# Tuning a nanobody against a CARDB domain

The starting design is a nanobody that lies across several β-strands of a CARDB domain-containing protein from Paenibacillus. All structures and binding changes described here are computational predictions, not experimental observations.

Target sequence: MSIFRLDAVEYGRIDARYIQSVDLTITNTGGEAFDVLIHGYYPHGVYYVGLVHAAAGATVTVPDITNQNLTFSLLLVTNINYTYSTQITVHAKNQGQLVAVFSNSDFYAIE

Starting nanobody: DVQLVESGGGLVQPGGSLRLSCAASGFTSSILFMGWFRQAPGKEREFIGAINWSRGTPFYAVSEWGRFTISRDNSKNTLYLQMNSLRPEDTAVYYCAARLGNVVSNLNDWDYWGQGTLVTVSS

Folding the sequences together gives this model.
């Protein structure tokens, strides 16, 4: 499996104080379909669980994962053993306004 | 339509084990994900884990890593939840659910639900 983690902390480089919700988009640029389990967690527990099936070449969006302007992490766990075909885009919103866009370079990734 | 029927619930002592079953029938060829949930009295329904139905690859909520195992028997269209090292706080009604679409973002996305099976962990 492969794992992607994005962390947002108050007053951090990714500043959680300005992130009320995110839209998460996954694009499969490879030839093998995969699934992604999505956890949103605060320091003391999981607040969100989602699932995505990404067919080969597909783009799939999970809208409005609510983070409530608190310190959070997104943990994405796939059922493939590599990272190169998993393209991630995160649109961070505050009060309906787009405030930031994050991509693969903003995630810590492990094969 | 898909019909889901849970079974295997009952009274078990702390530290014991229990295997729940969820038999699926109807248009089962269109199922993409099957999932397990539980609801303790006075609490919200909690996600335990899910499985990609065609691949048989399970996924677990982080809080449940280590004690519970999800599996399937494709020949019987049956989903299983193996629960080990049970504790009183595991007492709940356990539900299975099915999803036909490729995204689950909340409970309303699950298309079909079973009626539930009660698990009581008590000495």
């Amino acid at each position: 499996m492969s794992i992607f983690r994005l962390d947002a902390v108050e007053y951090g480089r990714i500043d959680a104080r300005y992130i009320q919700s995110v839209d998460l988009t996954i694009t499969n640029t490879g030839g093998e379909a995969f699934d992604v389990l999505i956890h949103g967690y605060y320091p003391h527990g999981v607040y969100y669980v989602g699932l995505v099936h990404a067919a080969a070449g597909a783009t799939v969006t999970v809208p409005d994962i609510t983070n409530q302007n608190l310190t959070f992490s997104l943990l994405l766990v796939t059922n493939i053993n590599y990272t190169y075909s998993t393209q991630i885009t995160v649109h961070a919103k505050n009060q309906g306004q787009l405030v930031a866009v994050f991509s693969n370079s903003d995630f810590y990734a492990i094969e | 339509d898909v019909q889901l029927v849970e079974s295997g619930g009952g009274l078990v002592q702390p530290g014991g084990s229990l295997r729940l079953s969820c038999a699926a029938s109807g248009f089962t060829s269109s199922i993409l994900f099957m999932g397990w949930f539980r609801q303790a009295p006075g609490k919200e329904r909690e996600f335990i884990g899910a499985i990609n139905w065609s691949r048989g690859t399970p996924f677990y909520a982080v809080s449940e890593w280590g004690r519970f195992t999800i599996s399937r028997d494709n020949s019987k269209n049956t989903l299983y939840l193996q629960m080990n090292s049970l504790r009183p706080e595991d007492t709940a009604v356990y539900y299975c659910a099915a999803r036909l679409g490729n995204v689950v973002s909340n409970l309303n996305d699950w298309d079909y639900w079973g009626q539930g099976t009660l698990v009581t962990v008590s000495s």

Residues are numbered sequentially along each chain, not by an antibody scheme. In the binder's CDR1 loop, Phe33 rests on target Asp35, Leu51 and His53. CDR2 meets target Asp35, Leu37 and Asn79, while CDR3 forms backbone hydrogen bonds with target Leu51 and His53. Framework Phe47 covers target Leu37 and Val49.

Each mutant is compared with the parent sequence, meaning the best design so far. All mutations are in the binder.

## Around target Asp35 and His53

The first mutant combines Asn52→Lys and Asn102→Tyr. Binder Asn52 hydrogen-bonds to target Asp35, while binder Asn102 lies against target His53, their backbones bonded. The sequence containing both mutations is predicted to bind much more loosely and is dropped. No reliable binding arrangement emerges. Lysine could in principle pair with aspartate, but may be too long here; either mutation could be responsible.

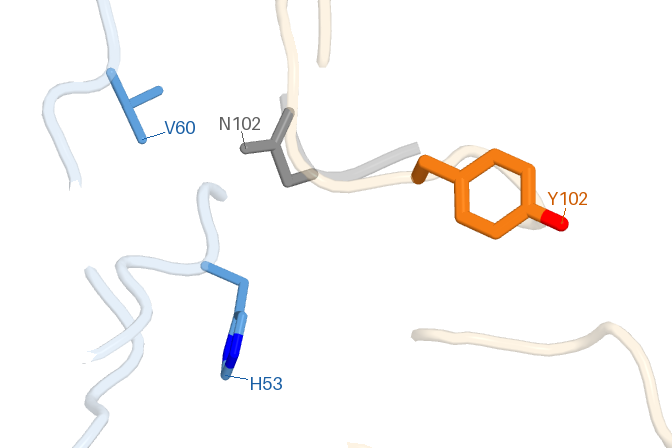
Asn102→Tyr near target His53 and Val60, with the old side chain gray, the new one orange and target residues blue. In every panel, a dashed line is a polar contact in that particular model; a bond that most other predictions lack is treated as absent in the text.

Asn52→Met changes only the hydrogen-bond partner of target Asp35. Owing to this mutation, the modelled complex weakens sharply, and the parent stays. The binder finds no well-defined position, suggesting that the site either needs a polar group or cannot house a long side chain.

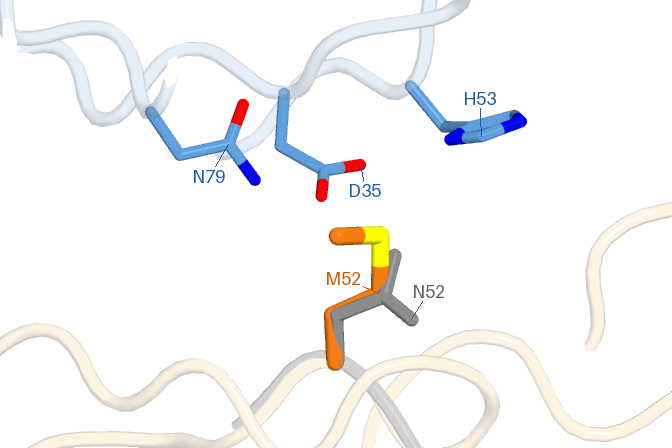
Asn52→Met overlaid on the parent's pose, beside target Asp35, His53 and Asn79.

Phe33→Asp and Phe59→Arg replace two rings that both touch target Asp35 and Leu51. In the prediction, this binder falls far short of the parent, which is retained. It has no convincing placement, plausibly because charged groups are poor covers for the hydrophobic surface around target Leu51.

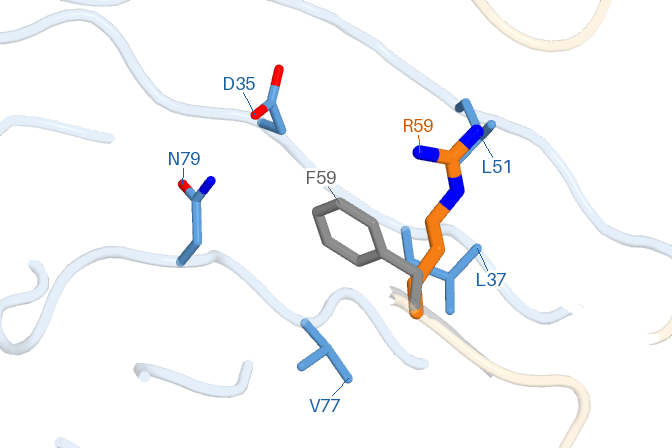
Phe59→Arg overlaid on the parent's pose, among target Asp35, Leu37, Leu51 and Asn79.

## CDR3 and the strand around target Leu51

Leu107→Ile alters a CDR3 residue with no consistent target contact. This mutant is predicted to be a greatly improved binder and becomes the parent sequence. Ile107 rests on target Val49 and Gly50 and forms a backbone hydrogen bond with that valine, while binder Val103 gains contact with target Val52. Isoleucine branches next to the backbone and favors extended conformations, which may help CDR3 align with the strand.

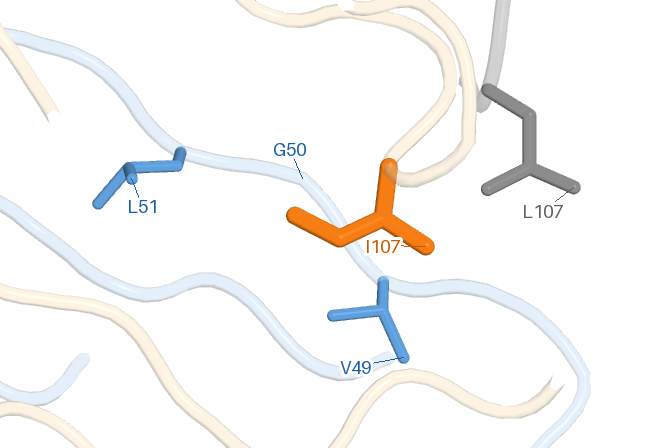
Leu107→Ile beside target Val49, Gly50 and Leu51, with the old binder overlaid on the new pose.

Next come Ala50→Met and Val104→Ile. Binder Ala50 has no steady partner, whereas Val104 meets target Leu51 through both packing and a backbone hydrogen bond. Following these mutations, the complex shows impaired predicted binding, so neither is kept. Met50 reaches target Leu51 and Ile104 preserves valine's contacts, but binder Val103 leaves target Val52. The added bulk may crowd this patch.

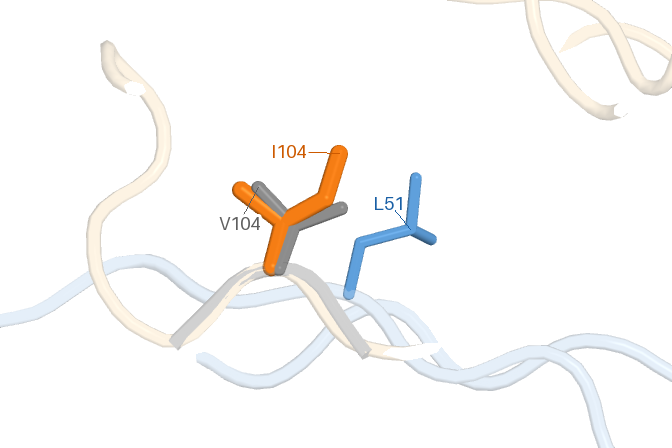
Val104→Ile beside target Leu51.

Val104→Ser puts a small polar group at that same contact with target Leu51. Relative to the parent, it is predicted to be highly detrimental to binding and is discarded. No dependable complex emerges. Serine retains the backbone groups needed for hydrogen bonding, so valine's nonpolar surface or strand preference probably matters.

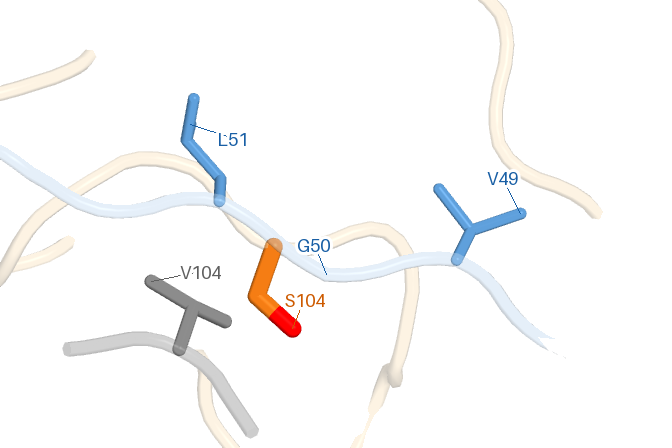
Val104→Ser overlaid on the parent's pose, near target Val49, Gly50 and Leu51.

## The CDR2 and CDR3 flanks

Phe59→Ile is paired with Gly101→Asn. In this parent, Phe59 lies on target Asp35 and Leu37, and Gly101 makes no lasting contact. The sequence containing both is predicted to bind more tightly and becomes the parent. Ile59 keeps the ring's partners and adds target Val36 and Thr78. Binder Arg55 settles against target Ala33 but loses a hydrogen bond to the backbone of target Asn79. Asn101 also makes no lasting contact, so a closer fit at position 59 is plausible, though the two effects cannot be separated.

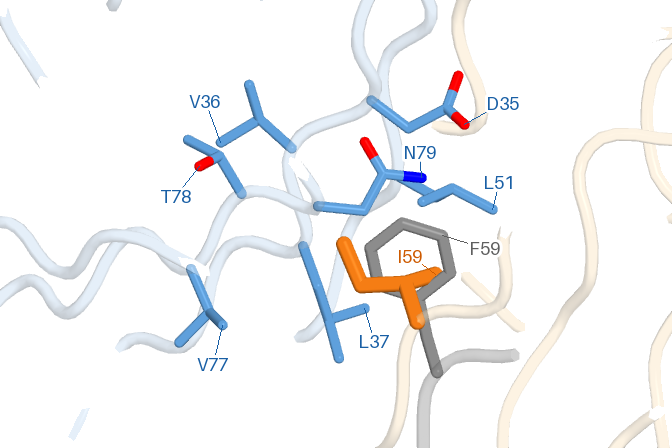
Phe59→Ile among target Asp35, Val36, Leu37 and Thr78.

Ser105→Thr and Ile107→Thr affect residues whose backbones bond to target Tyr48 and Val49, respectively. Owing to the pair, the computed complex weakens greatly, and the parent stands. Thr105 has no regular contact, and Thr107 only grazes the target. Some contacts form elsewhere, but binder Asn102 loses its backbone bond to target His53, and binder Arg55 its bond to target Ala33. Threonine branches like isoleucine, so branching alone may not suffice at 107, although the mutation at 105 could also be responsible.

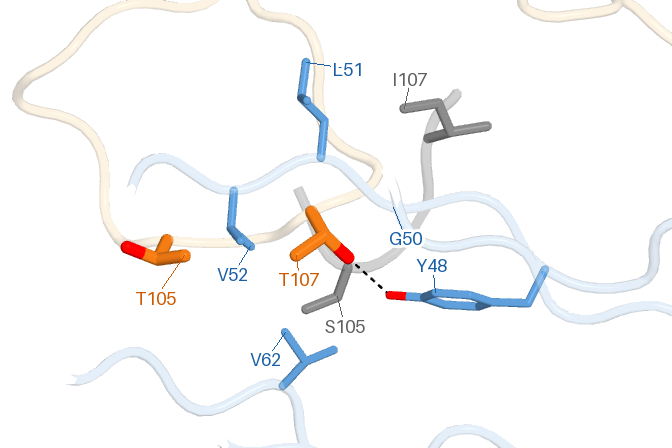
Ser105→Thr and Ile107→Thr near target Tyr48, Gly50 and Leu51, with the old binder overlaid on the new pose.

Arg55→Phe and Ile107→Trp introduce two aromatic groups. Arg55 forms a salt bridge with target Glu32 and bonds to the backbone of target Ala33, while Ile107 holds target Val49. The mutant is computed to underperform the parent by a wide margin and is set aside. Phe55 merely brushes target His53, and Trp107 touches target Val49 without the backbone bond. Binder Thr57 also loses its hydrogen bond to target Asn79. Either large ring might prevent close seating.

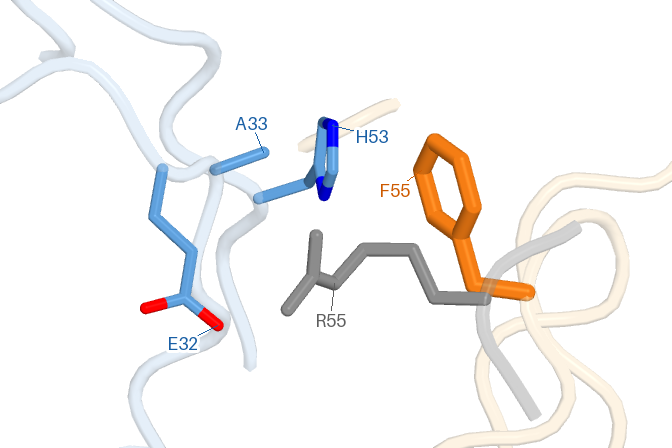
Arg55→Phe with target Glu32, Ala33 and His53.

## CDR1 and its neighbors

Phe33→Ser accompanies Val103→Leu. Binder Phe33 now spans target Asp35, Leu51, Val52 and His53, and binder Val103 shares target Val52. This mutant behaves in the model as a severely compromised binder and is not kept. Its position on the target is unresolved. Losing the broad ring is a likely cause, though leucine may contribute.

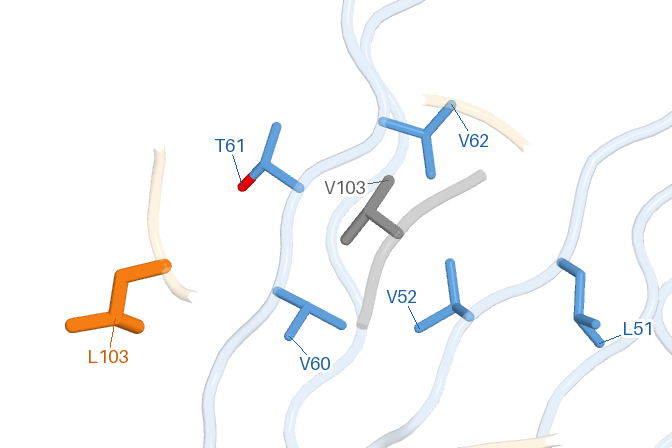
Val103→Leu overlaid on the parent's pose, near target Leu51, Val52 and Val60.

Leu32→Ile and Ile59→Val change one residue resting on target His53 and another covering target Asp35, Val36, Leu37 and Thr78. Following these mutations, predicted binding is essentially unchanged, and the parent remains. Ile32 still meets target His53, while Val59 touches target Leu37 and Asn79. Both sites appear to accept a similar aliphatic shape.

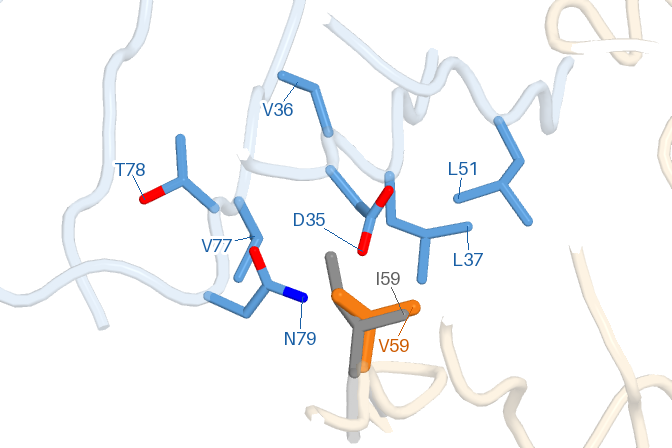
Ile59→Val among target Asp35, Val36, Leu37, Thr78 and Asn79.

Leu32→Thr makes the side chain on target His53 smaller and more polar. It is expected to be roughly neutral for binding and is not adopted. Thr32 maintains the contact, while binder Thr57 trades its hydrogen bond to target Asn79 for simple packing. Position 32 apparently does not need leucine's full hydrophobic surface.

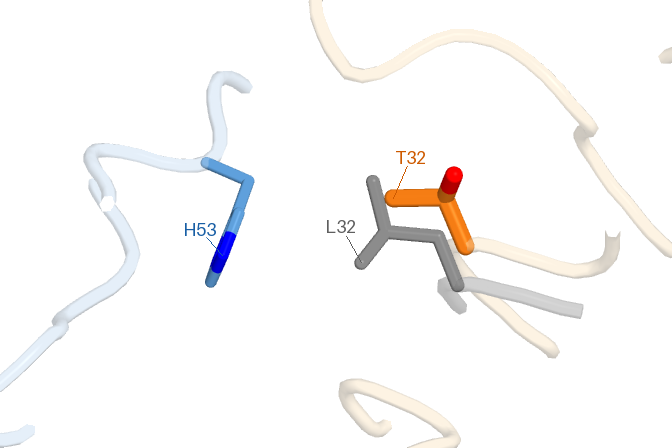
Leu32→Thr beside target His53.

## From target Asn79 back to the central strands

Arg55→Gly and Thr57→Leu both lie in CDR2. Arg55 engages target Glu32 and Ala33, and Thr57 hydrogen-bonds to target Asn79. The sequence containing both is predicted to bind more tightly and becomes the parent. Gly55 has no stable contact, and Leu57 bonds to target Asn79 through its backbone. Binder Asn102 takes over from Val103 against target Val52 and now uses its side chain to bond to the backbone of target His53. The salt bridge thus seems dispensable. Glycine may let the loop relax, but neither mutation is tested alone.

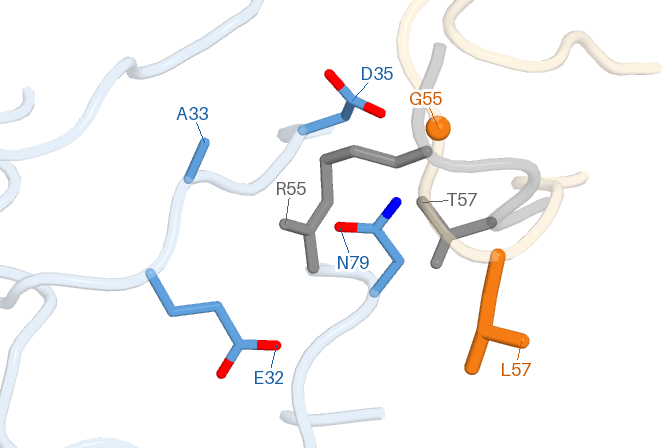
Arg55→Gly and Thr57→Leu with target Glu32, Ala33, Asp35 and Asn79.

Phe33→Glu and Asn102→Ile replace two residues that both lie against target Val52 and His53. In the prediction, this binder fares far worse than the parent, which is retained. No credible placement is found. Glutamate may be repelled by target Asp35, and isoleucine cannot make asparagine's side-chain hydrogen bond.

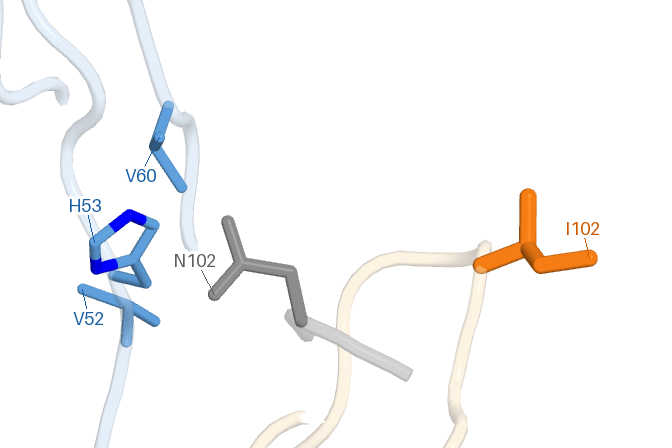
Asn102→Ile overlaid on the parent's pose, near target Val52, His53 and Val60.

Asn52→Ser shortens a residue that now hydrogen-bonds to target Asp35 and His53. The mutant is modelled as about equivalent to the parent, so asparagine stays. Ser52 only skims those partners, while binder Ile59 regains contact with target Asp35. Since the hydrogen bonds seem expendable here, the earlier methionine result may reflect excess length more than lost bonding.

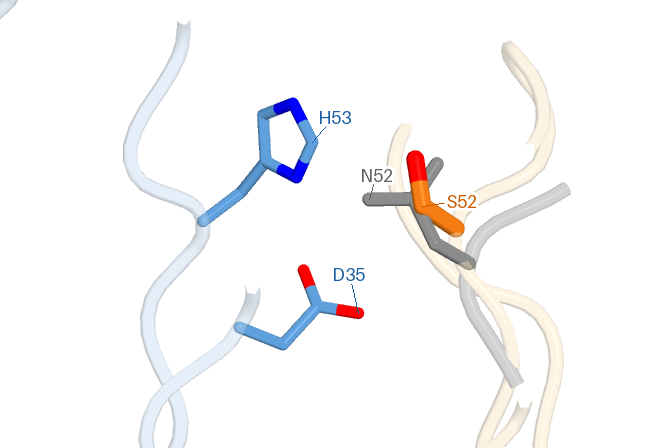
Asn52→Ser beside target Asp35 and His53.

Leu57→Val is combined with Ile107→Gln. The backbone of Leu57 bonds to target Asn79, and Ile107 covers target Val49 and Gly50. The pair is predicted to be strongly detrimental to binding and is rejected. Val57 keeps its bond, but Gln107 scarcely reaches target Tyr48, and the binder shifts. Loss of nonpolar packing at 107 is a plausible explanation, though not an isolated one.

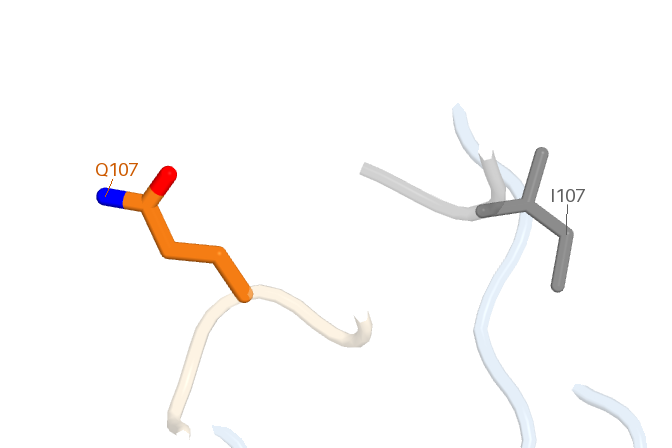
Ile107→Gln with the old binder overlaid on the new pose and no target residue close enough to draw.

## What the target wants from a binder

The best design carries Arg55→Gly, Thr57→Leu, Phe59→Ile, Gly101→Asn and Leu107→Ile. Its predicted binding is far better than that of the starting design, and its interface is modelled with confidence.

Final sequence: DVQLVESGGGLVQPGGSLRLSCAASGFTSSILFMGWFRQAPGKEREFIGAINWSGGLPIYAVSEWGRFTISRDNSKNTLYLQMNSLRPEDTAVYYCAARLNNVVSNINDWDYWGQGTLVTVSS

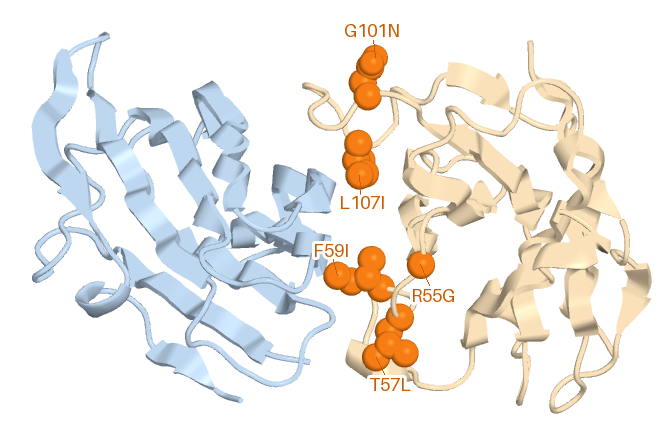
The final complex, with the target pale blue, the binder pale orange and mutated side chains as orange spheres.

The predictions favor nonpolar cover for the target's strands: binder Phe33 and Trp110 on target Leu51, binder Ile107 on target Val49 and Gly50, and binder Phe47 with isoleucine or valine at 59 on target Leu37. Isoleucine at 107 is the only gain traced to a single mutation. Valine is favored at binder position 104, although it is not among the final design's steady contacts.

Among the binder's polar contacts, the predictions support a compact asparagine or serine at 52, near target Asp35, and keeping Asn102 against target His53. Binder Gly55 and Leu57 are favored as a pair, while position 32 accepts leucine, isoleucine or threonine.

They argue against long side chains at binder position 52 and serine at 104. On the evidence of double mutants, they also discourage small or charged replacements for Phe33, polar or very bulky residues at 107, and extra bulk around target Leu51.